Designing a helical minibinder against a WD40 repeat protein from Bacillota

The site on this WD40 repeat domain-containing protein from Bacillota posed a mixed chemical problem. Its strands and loops exposed hydrophobic side chains, interspersed with backbone groups available for hydrogen bonding and bordered by charges. A three-helix binder of 80 residues had to cover the greasy surface without stranding the polar groups.

Target sequence: MVEKNLIIDNIYISPYEKYAVLYANTFITIFDMEENKLFRVNMKYVSNTHITYDNQLLIGSTTGSNIFIYDLKEKNII

Starting binder: SREEMFIAVERLIHLMFKGVSLEKRRAFFRKLQKAKTSKEQKEVLANAAEKTLKYAEKTGEASEEFLKEYKEVLSFVKNN

Co-folded model of the target and the binder:
């Protein structure tokens, strides 16, 4: 029986294991493993993400079919 | 609440990896990624946090304020 109420819904590990993307509730939070920094992406209802091979950009979609681009270095939505 | 639990987990992760090697951070997230239940997620979190807490206490380099917060957050995660 799969438990439906996980603490962390999903974890995506970026190329070269630089970032861990934590999906929980309606938010995503990113852990920078190299810098030991944790930051919340200011976007809700994120349905899907991926990080570019060079670890510079997170490209995500929302449940409303909107696309956003997050700059992982500057920590903002472009 | 579920949000309170996730906030506590975020804080615990931040606290427990101060002074921890990059490879240990990566290994932790690989293990956490494989956990399929909330119980398994708690076990991965607690095991890593307890090992790191013991190390911090042994070295004596962490402040009493840091250790107090660490223990409080870890207890919350374990008991909820």
């Amino acid at each position: 029986m799969v438990e439906k109420n996980l603490i962390i819904d999903n974890i995506y590990i970026s190329p070269y294991e630089k970032y861990a993307v934590l999906y929980a509730n309606t938010f995503i939070t990113i852990f920078d493993m190299e810098e030991n920094k944790l930051f919340r992406v200011n976007m809700k209802y994120v349905s899907n993400t991926h990080i570019t091979y060079d670890n510079q950009l997170l490209i995500g979609s929302t449940t409303g079919s909107n696309i956003f681009i997050y700059d992982l270095k500057e920590k903002n939505i472009i | 609440s579920r949000e309170e639990m996730f906030i506590a987990v975020e804080r615990l992760i931040h606290l427990m990896f101060k002074g921890v090697s990059l490879e240990k951070r990566r290994a932790f997230f690989r293990k956490l990624q494989k956990a399929k239940t909330s119980k398994e997620q708690k076990e991965v979190l607690a095991n890593a946090a307890e090992k790191t807490l013991k190390y911090a206490e042994k070295t004596g380099e962490a402040s009493e304020e840091f250790l107090k917060e660490y223990k409080e957050v870890l207890s919350f995660v374990k008991n909820n």

Every structure and outcome here reflects a prediction model's reading of the interface, not an experiment. Each trial mutated the best design so far, called the reference. Mutations always refer to the binder.

1. F29I, R30V, Q41Y and K42V were made together. Binder Phe29 had packed against target Ala20, Leu22, Phe31 and Met33, and Arg30 had paired with target Glu17. Binder Gln41 and Lys42 lay on target Ile7, with Gln41 also hydrogen-bonding to the backbone there and at Ile8. The set appeared highly detrimental to predicted binding. No reliable pose emerged, and no single mutation could be blamed.

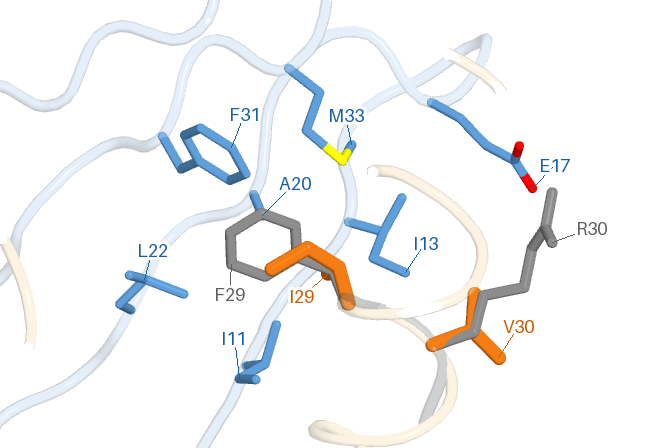
F29I and R30V near target Glu17, Ala20, Leu22, Phe31 and Met33, with old side chains gray, new ones orange and target residues blue. Throughout, dashed lines are the polar contacts of just the one model drawn; the discussion ignores those that don't recur across predictions.

2. R2Y and E10R altered two charged positions on helix 1. Binder Arg2 had bonded to target Asp9 and the Leu6 backbone, and Glu10 to target Thr29 and Arg40. With both mutations, computed binding came out about equal to the reference. Tyr2 found target Ile7 and Asn25, while Arg10 sat near the like charge of target Arg40. Either the salt bridges mattered little or the tyrosine compensated. Neither mutation was kept.

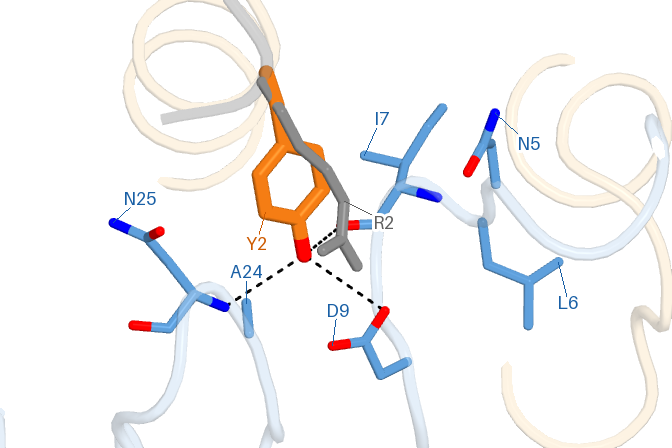
R2Y beside target Leu6, Ile7, Asp9 and Asn25.

3. F6P, E10D, L22I and K36M came next. Binder Phe6 had rested on target Ile8, Leu22 and Ala24, and Glu10 had reached target Arg40. The binder's own Leu22 lay against target Met33 and Glu34, while Lys36 grazed target Leu6. The predicted effect on affinity was severely detrimental, and the binder could not be placed with confidence. Proline within helix 1 was a plausible culprit, though not tested alone.

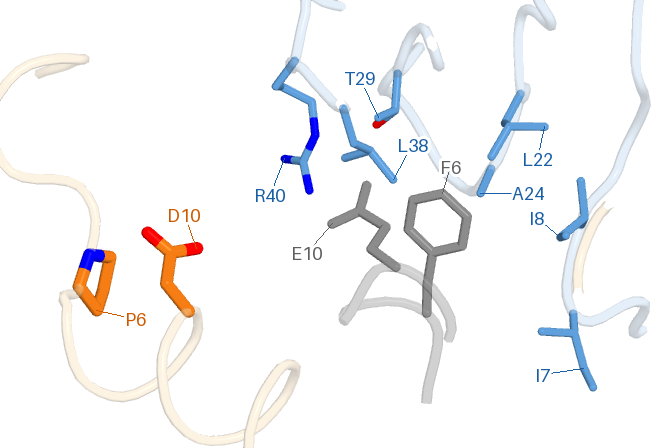
F6P and E10D, overlaid on the earlier design's pose, near target Ile8, Leu22, Ala24, Thr29 and Arg40.

4. E10Y alone replaced the glutamate that had contacted target Thr29, Leu38 and Arg40. As a variant of the reference, it was predicted to bind about equally well. Tyr10 packed against target Leu22 and Thr29, while binder Phe6 and Leu32 slipped off target Ile8. Together with trial 2, this suggested that the Arg40 salt bridge was dispensable. The reference retained Glu10.

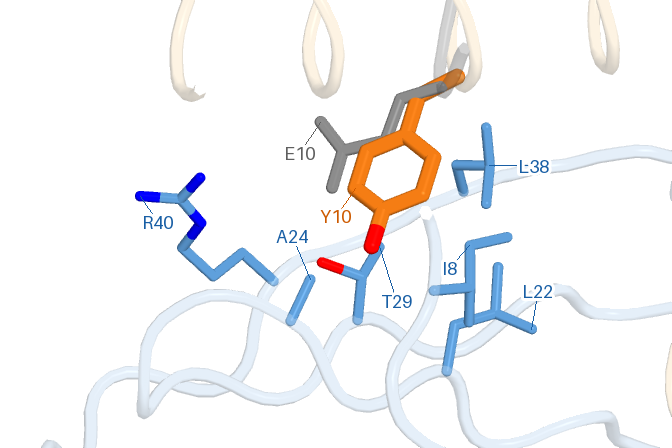
E10Y among target Leu22, Thr29, Leu38 and Arg40.

5. R30I and Q41R replaced the binder's partners for target Glu17 and for the backbone of target Ile7 and Ile8. From what the model said, the pair likely diminished binding greatly. Ile30 only brushed target Ile13 and Glu17, and Arg41 held target Ile8 but not Ile7. A glutamine amide can both donate and accept hydrogen bonds, whereas arginine only donates, which may have mattered as much as the lost salt bridge.

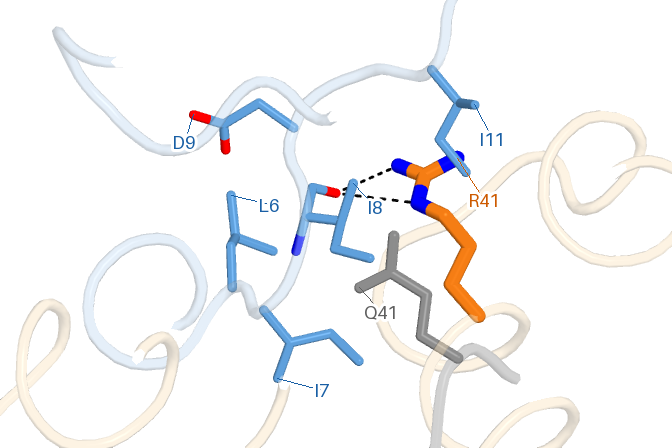
Q41R alongside target Leu6, Ile7 and Ile8.

6. L32K changed a helix 2 leucine that had packed against target Ile8 and Ile11. It appeared strongly detrimental to modelled binding. Lys32 still touched Ile11 but no longer Ile8. Other variants shed that Ile8 contact without penalty, so the likelier cost was placing a charge in hydrophobic surroundings.

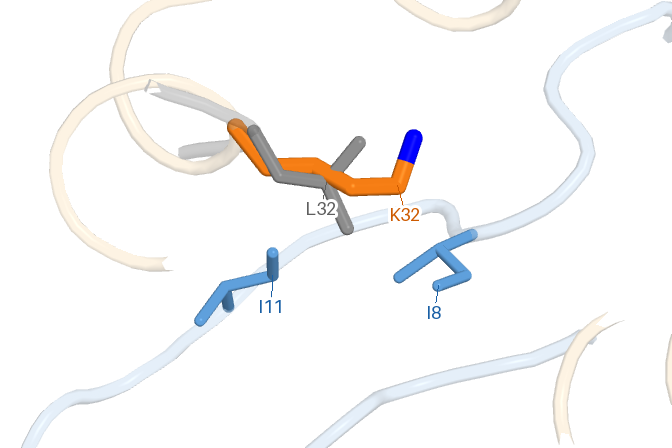
L32K next to target Ile8 and Ile11.

7. F6Y, R25E, F29I and L32A spanned the first two helices. Binder Phe6, Phe29 and Leu32 had covered the patch that included target Ile8, Ile11, Ala20 and Leu22, while Arg25 had bonded to the backbone of target Met33. With these mutations, predicted binding came out far weaker than for the reference, and no dependable pose was found. Shrinking two hydrophobic side chains and putting an acid near target Glu34 could both have contributed.

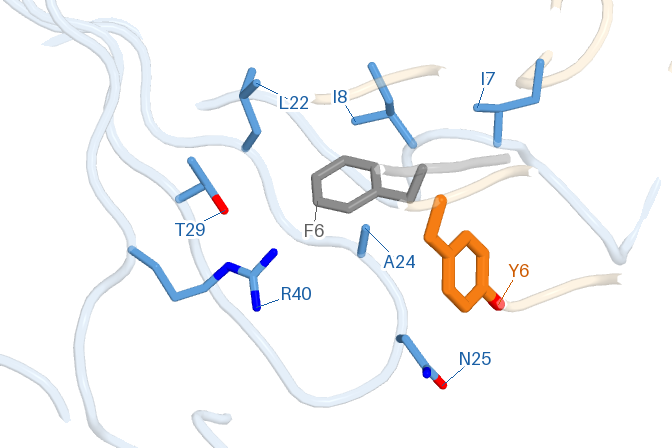
F6Y, overlaid on the earlier design's pose, near target Ile8, Leu22 and Ala24.

8. M5F, F17Y, L22V and R30V were combined. Binder Met5 had touched target Ile7, and Phe17 target Phe31 and Asn36; binder Leu22 had met target Met33 and Glu34, and Arg30 target Glu17. The expected effect on affinity was very detrimental. The model settled on no convincing arrangement, leaving no contacts to explain the result, although both valines were poor helix formers.

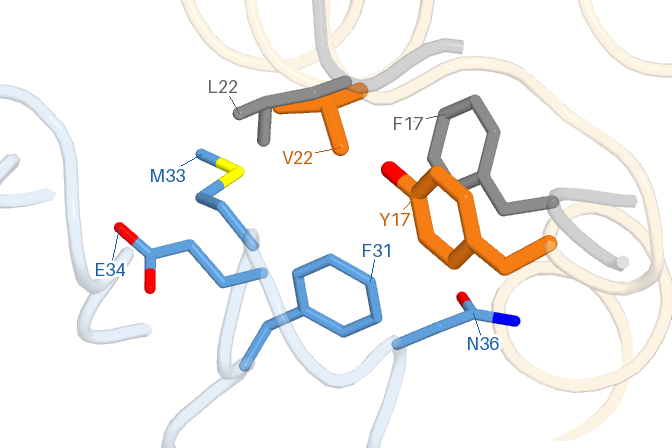
F17Y and L22V facing target Phe31, Met33, Glu34 and Asn36.

9. F29M exchanged the ring that had sat on target Ala20, Leu22, Phe31 and Met33 for a flexible chain. This variant was predicted to be a stronger binder than the reference. Met29 gave up target Leu22 and reached Ile11, while binder Phe6 gained target Phe27 and Thr29. An unbranched hydrophobic side chain perhaps let the helices settle more closely, in a way the branched isoleucine of trials 1 and 7 might not. F29M was carried forward.

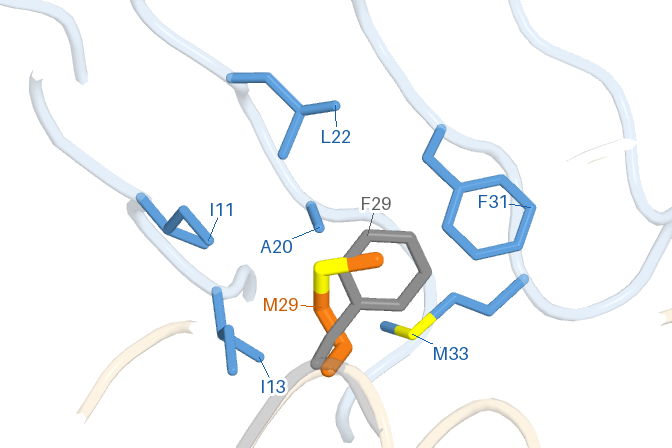
F29M among target Ile11, Ala20, Leu22, Phe31 and Met33.

10. I13T, H14T, L32F and Q41I touched all three helices. Binder Ile13 had packed on target Phe31 and Leu38, and Leu32 on target Ile8 and Ile11. Binder His14 had hydrogen-bonded to target Asn36, and Gln41 to the target's Ile7 and Ile8 backbone. According to the model, the combination likely diminished binding sharply. No trustworthy pose remained. Isoleucine could not reproduce the glutamine's hydrogen bonds, but that was only one possible cause.

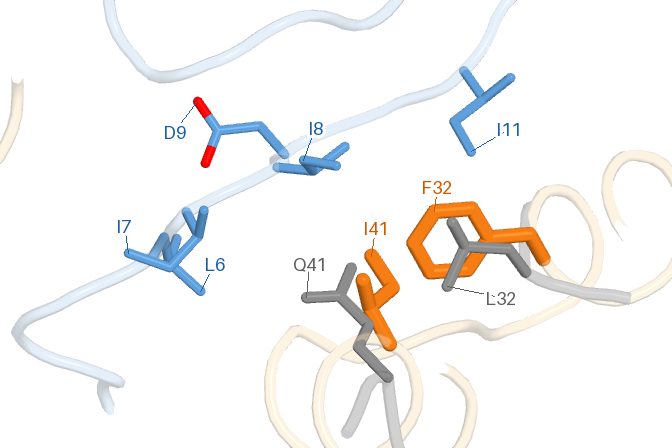
Q41I and L32F near target Leu6, Ile7, Ile8 and Ile11.

11. F17D, L22M, R26L and R30Y addressed one flank of the site. Binder Phe17 now only skimmed target Phe31 and Asn36, and Leu22 lay on target Met33 and Glu34. Binder Arg26 had bonded to target Glu34 and the Tyr16 and Glu17 backbone, and Arg30 to target Glu17. The set appeared very detrimental to computed binding. Asp17 and Met22 made little contact, Leu26 only packed, and Tyr30 hydrogen-bonded to target Glu17. Removing two positive charges and adding a negative one probably suited this acidic flank poorly.

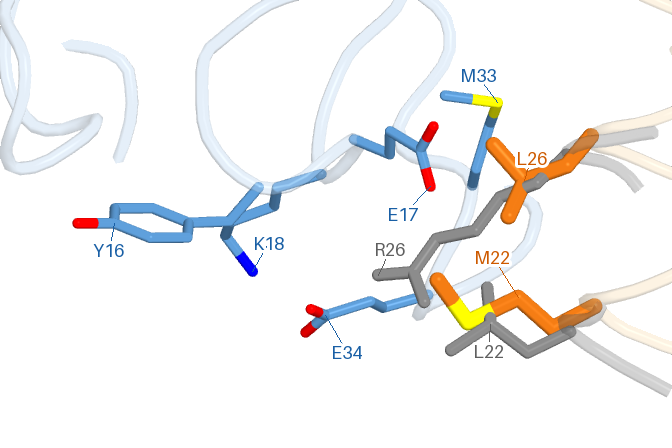
R26L and L22M beside target Tyr16, Glu17, Met33 and Glu34.

12. R26K singled out the arginine that had linked target Tyr16, Glu17, Met33 and Glu34. With it, predicted binding came out level with the reference. Lys26 merely packed against Glu17, without the hydrogen bonds or salt bridge. Those bonds were evidently expendable, though the retained positive charge may have helped. Arg26 stayed.

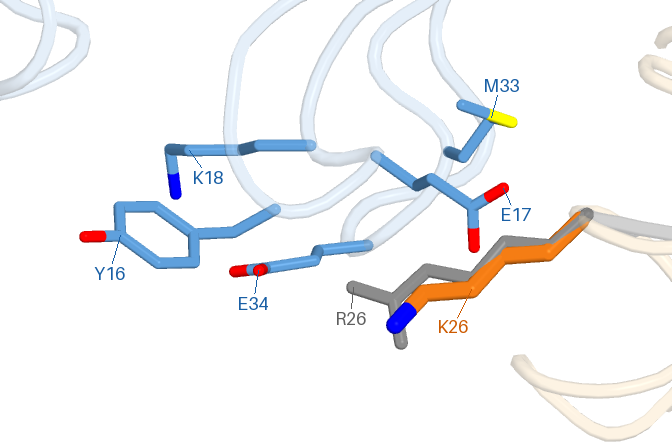
R26K near target Tyr16, Glu17, Met33 and Glu34.

13. M5L and A46V changed a binder methionine lying on target Ile7 and a helix 3 alanine with no persistent target contact. The predicted effect on affinity was beneficial. Leu5 still packed on Ile7 and Val46 remained out of contact, while binder Gln41 gained target Leu6 and Lys42 left Ile7. These small shifts did not explain the gain, which could have come from either mutation. Both entered the reference.

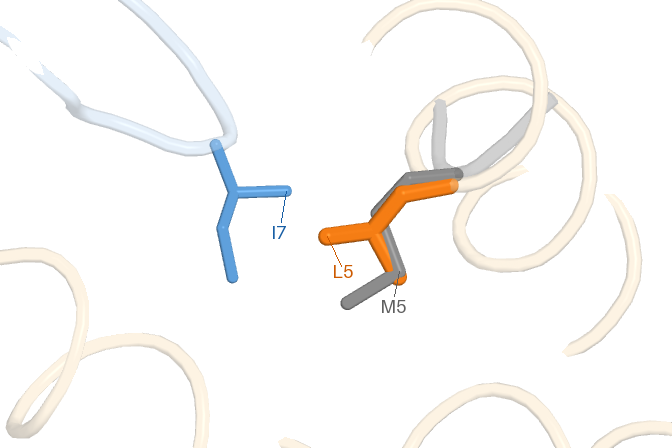
M5L against target Ile7.

14. V9Y, K18E, G19Y and A48S altered positions with little hold on the target. Binder Val9 by now only grazed target Ile7 and Ile8, Lys18 grazed target Asn36, and Gly19 and Ala48 made no lasting contact. The variant was modelled as a stronger binder than the reference. Tyr9 packed on both isoleucines and Glu18 hydrogen-bonded to Asn36, while Tyr19 and Ser48 stayed clear. Binder Phe6 added target Ile7 and Tyr23, although Met29 left target Phe31 and Leu32 left Ile8. The larger ring at position 9 may have filled a gap, but was not tested separately. All four were kept.

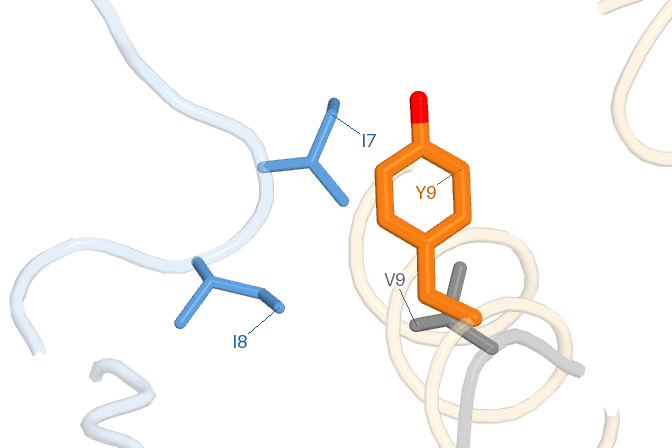
V9Y over target Ile7 and Ile8.

15. H14D and T37I replaced a binder histidine that had hydrogen-bonded to target Asn36 and packed on Leu38, and a loop threonine in glancing contact with target Leu6. The model indicated that the pair likely diminished binding substantially, and gave no credible pose. The short, charged aspartate may have failed to replace the histidine's packing, or isoleucine may have disturbed the start of helix 3.

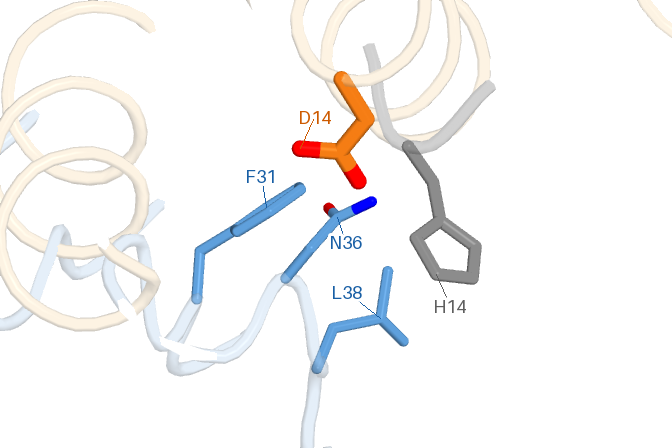
H14D, overlaid on the earlier design's pose, near target Phe31, Asn36 and Leu38.

16. F6Q, I13E, A35T and Q41S were introduced together. Binder Phe6 had spanned target Ile7, Ile8, Leu22 to Ala24 and Phe27, and binder Ile13 had covered target Phe31. Binder Ala35 had brushed target Leu6, and Gln41 had gripped the neighbouring backbone. The set appeared heavily detrimental to predicted binding. Gln6 kept target Ile7 and Phe27 and bonded to Asn25, but Glu13 and Ser41 made only fleeting contact, and Thr35 none that persisted. Polar groups on the hydrophobic face and lost backbone bonds probably shared the cost.

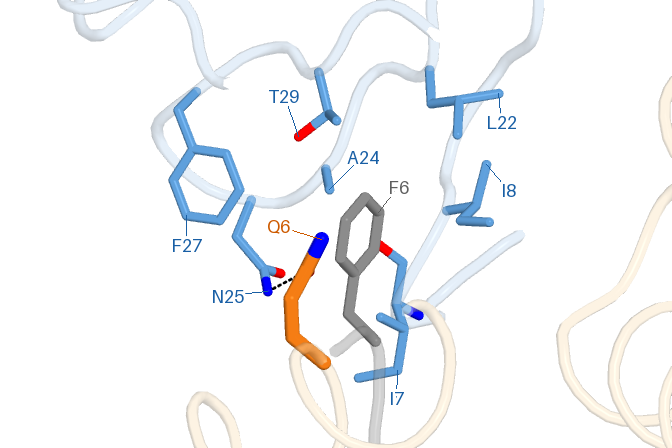
F6Q among target Ile7, Ile8, Leu22, Ala24, Asn25 and Phe27.

The best design came from trial 14 and carried M5L, V9Y, K18E, G19Y, F29M, A46V and A48S. It was predicted to bind far better than the start, with a confidently modelled interface.

Final binder: SREELFIAYERLIHLMFEYVSLEKRRAFMRKLQKAKTSKEQKEVLVNSAEKTLKYAEKTGEASEEFLKEYKEVLSFVKNN

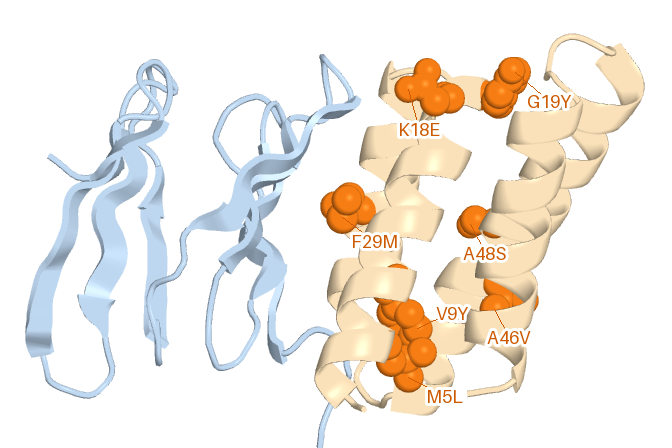
The final complex, with the target pale blue, the binder pale orange and side chains that differ from the start as orange spheres.

The predictions favored a hydrophobic centre above all. Binder Leu5, Phe6 and Tyr9 covered the surface around target Ile7 and Ile8, binder Ile13 and Phe17 met target Phe31, and Met29 and Leu32 met target Ile11. The clearest lessons, from single mutations, were to prefer methionine to phenylalanine at position 29 and to keep lysine out of position 32.

Around that centre, the favored design used polar side chains to satisfy the target backbone: Gln41 at target Ile7 and Ile8, Gln33 at Ile11, Arg25 at Met33 and Glu34, and His14 at Asn36. Binder Arg26 and Arg30 faced the acidic flank. Variants lacking Arg30 or Gln41 always fared badly, though always with other mutations present. Position 10 tolerated tyrosine and position 26 lysine, so a salt bridge alone did not mark a residue as essential. On the less certain evidence of combined mutations, the predictions argued against proline in helix 1, acids at positions 13, 14, 17 and 25, and trimming the side chains that covered the hydrophobic patch.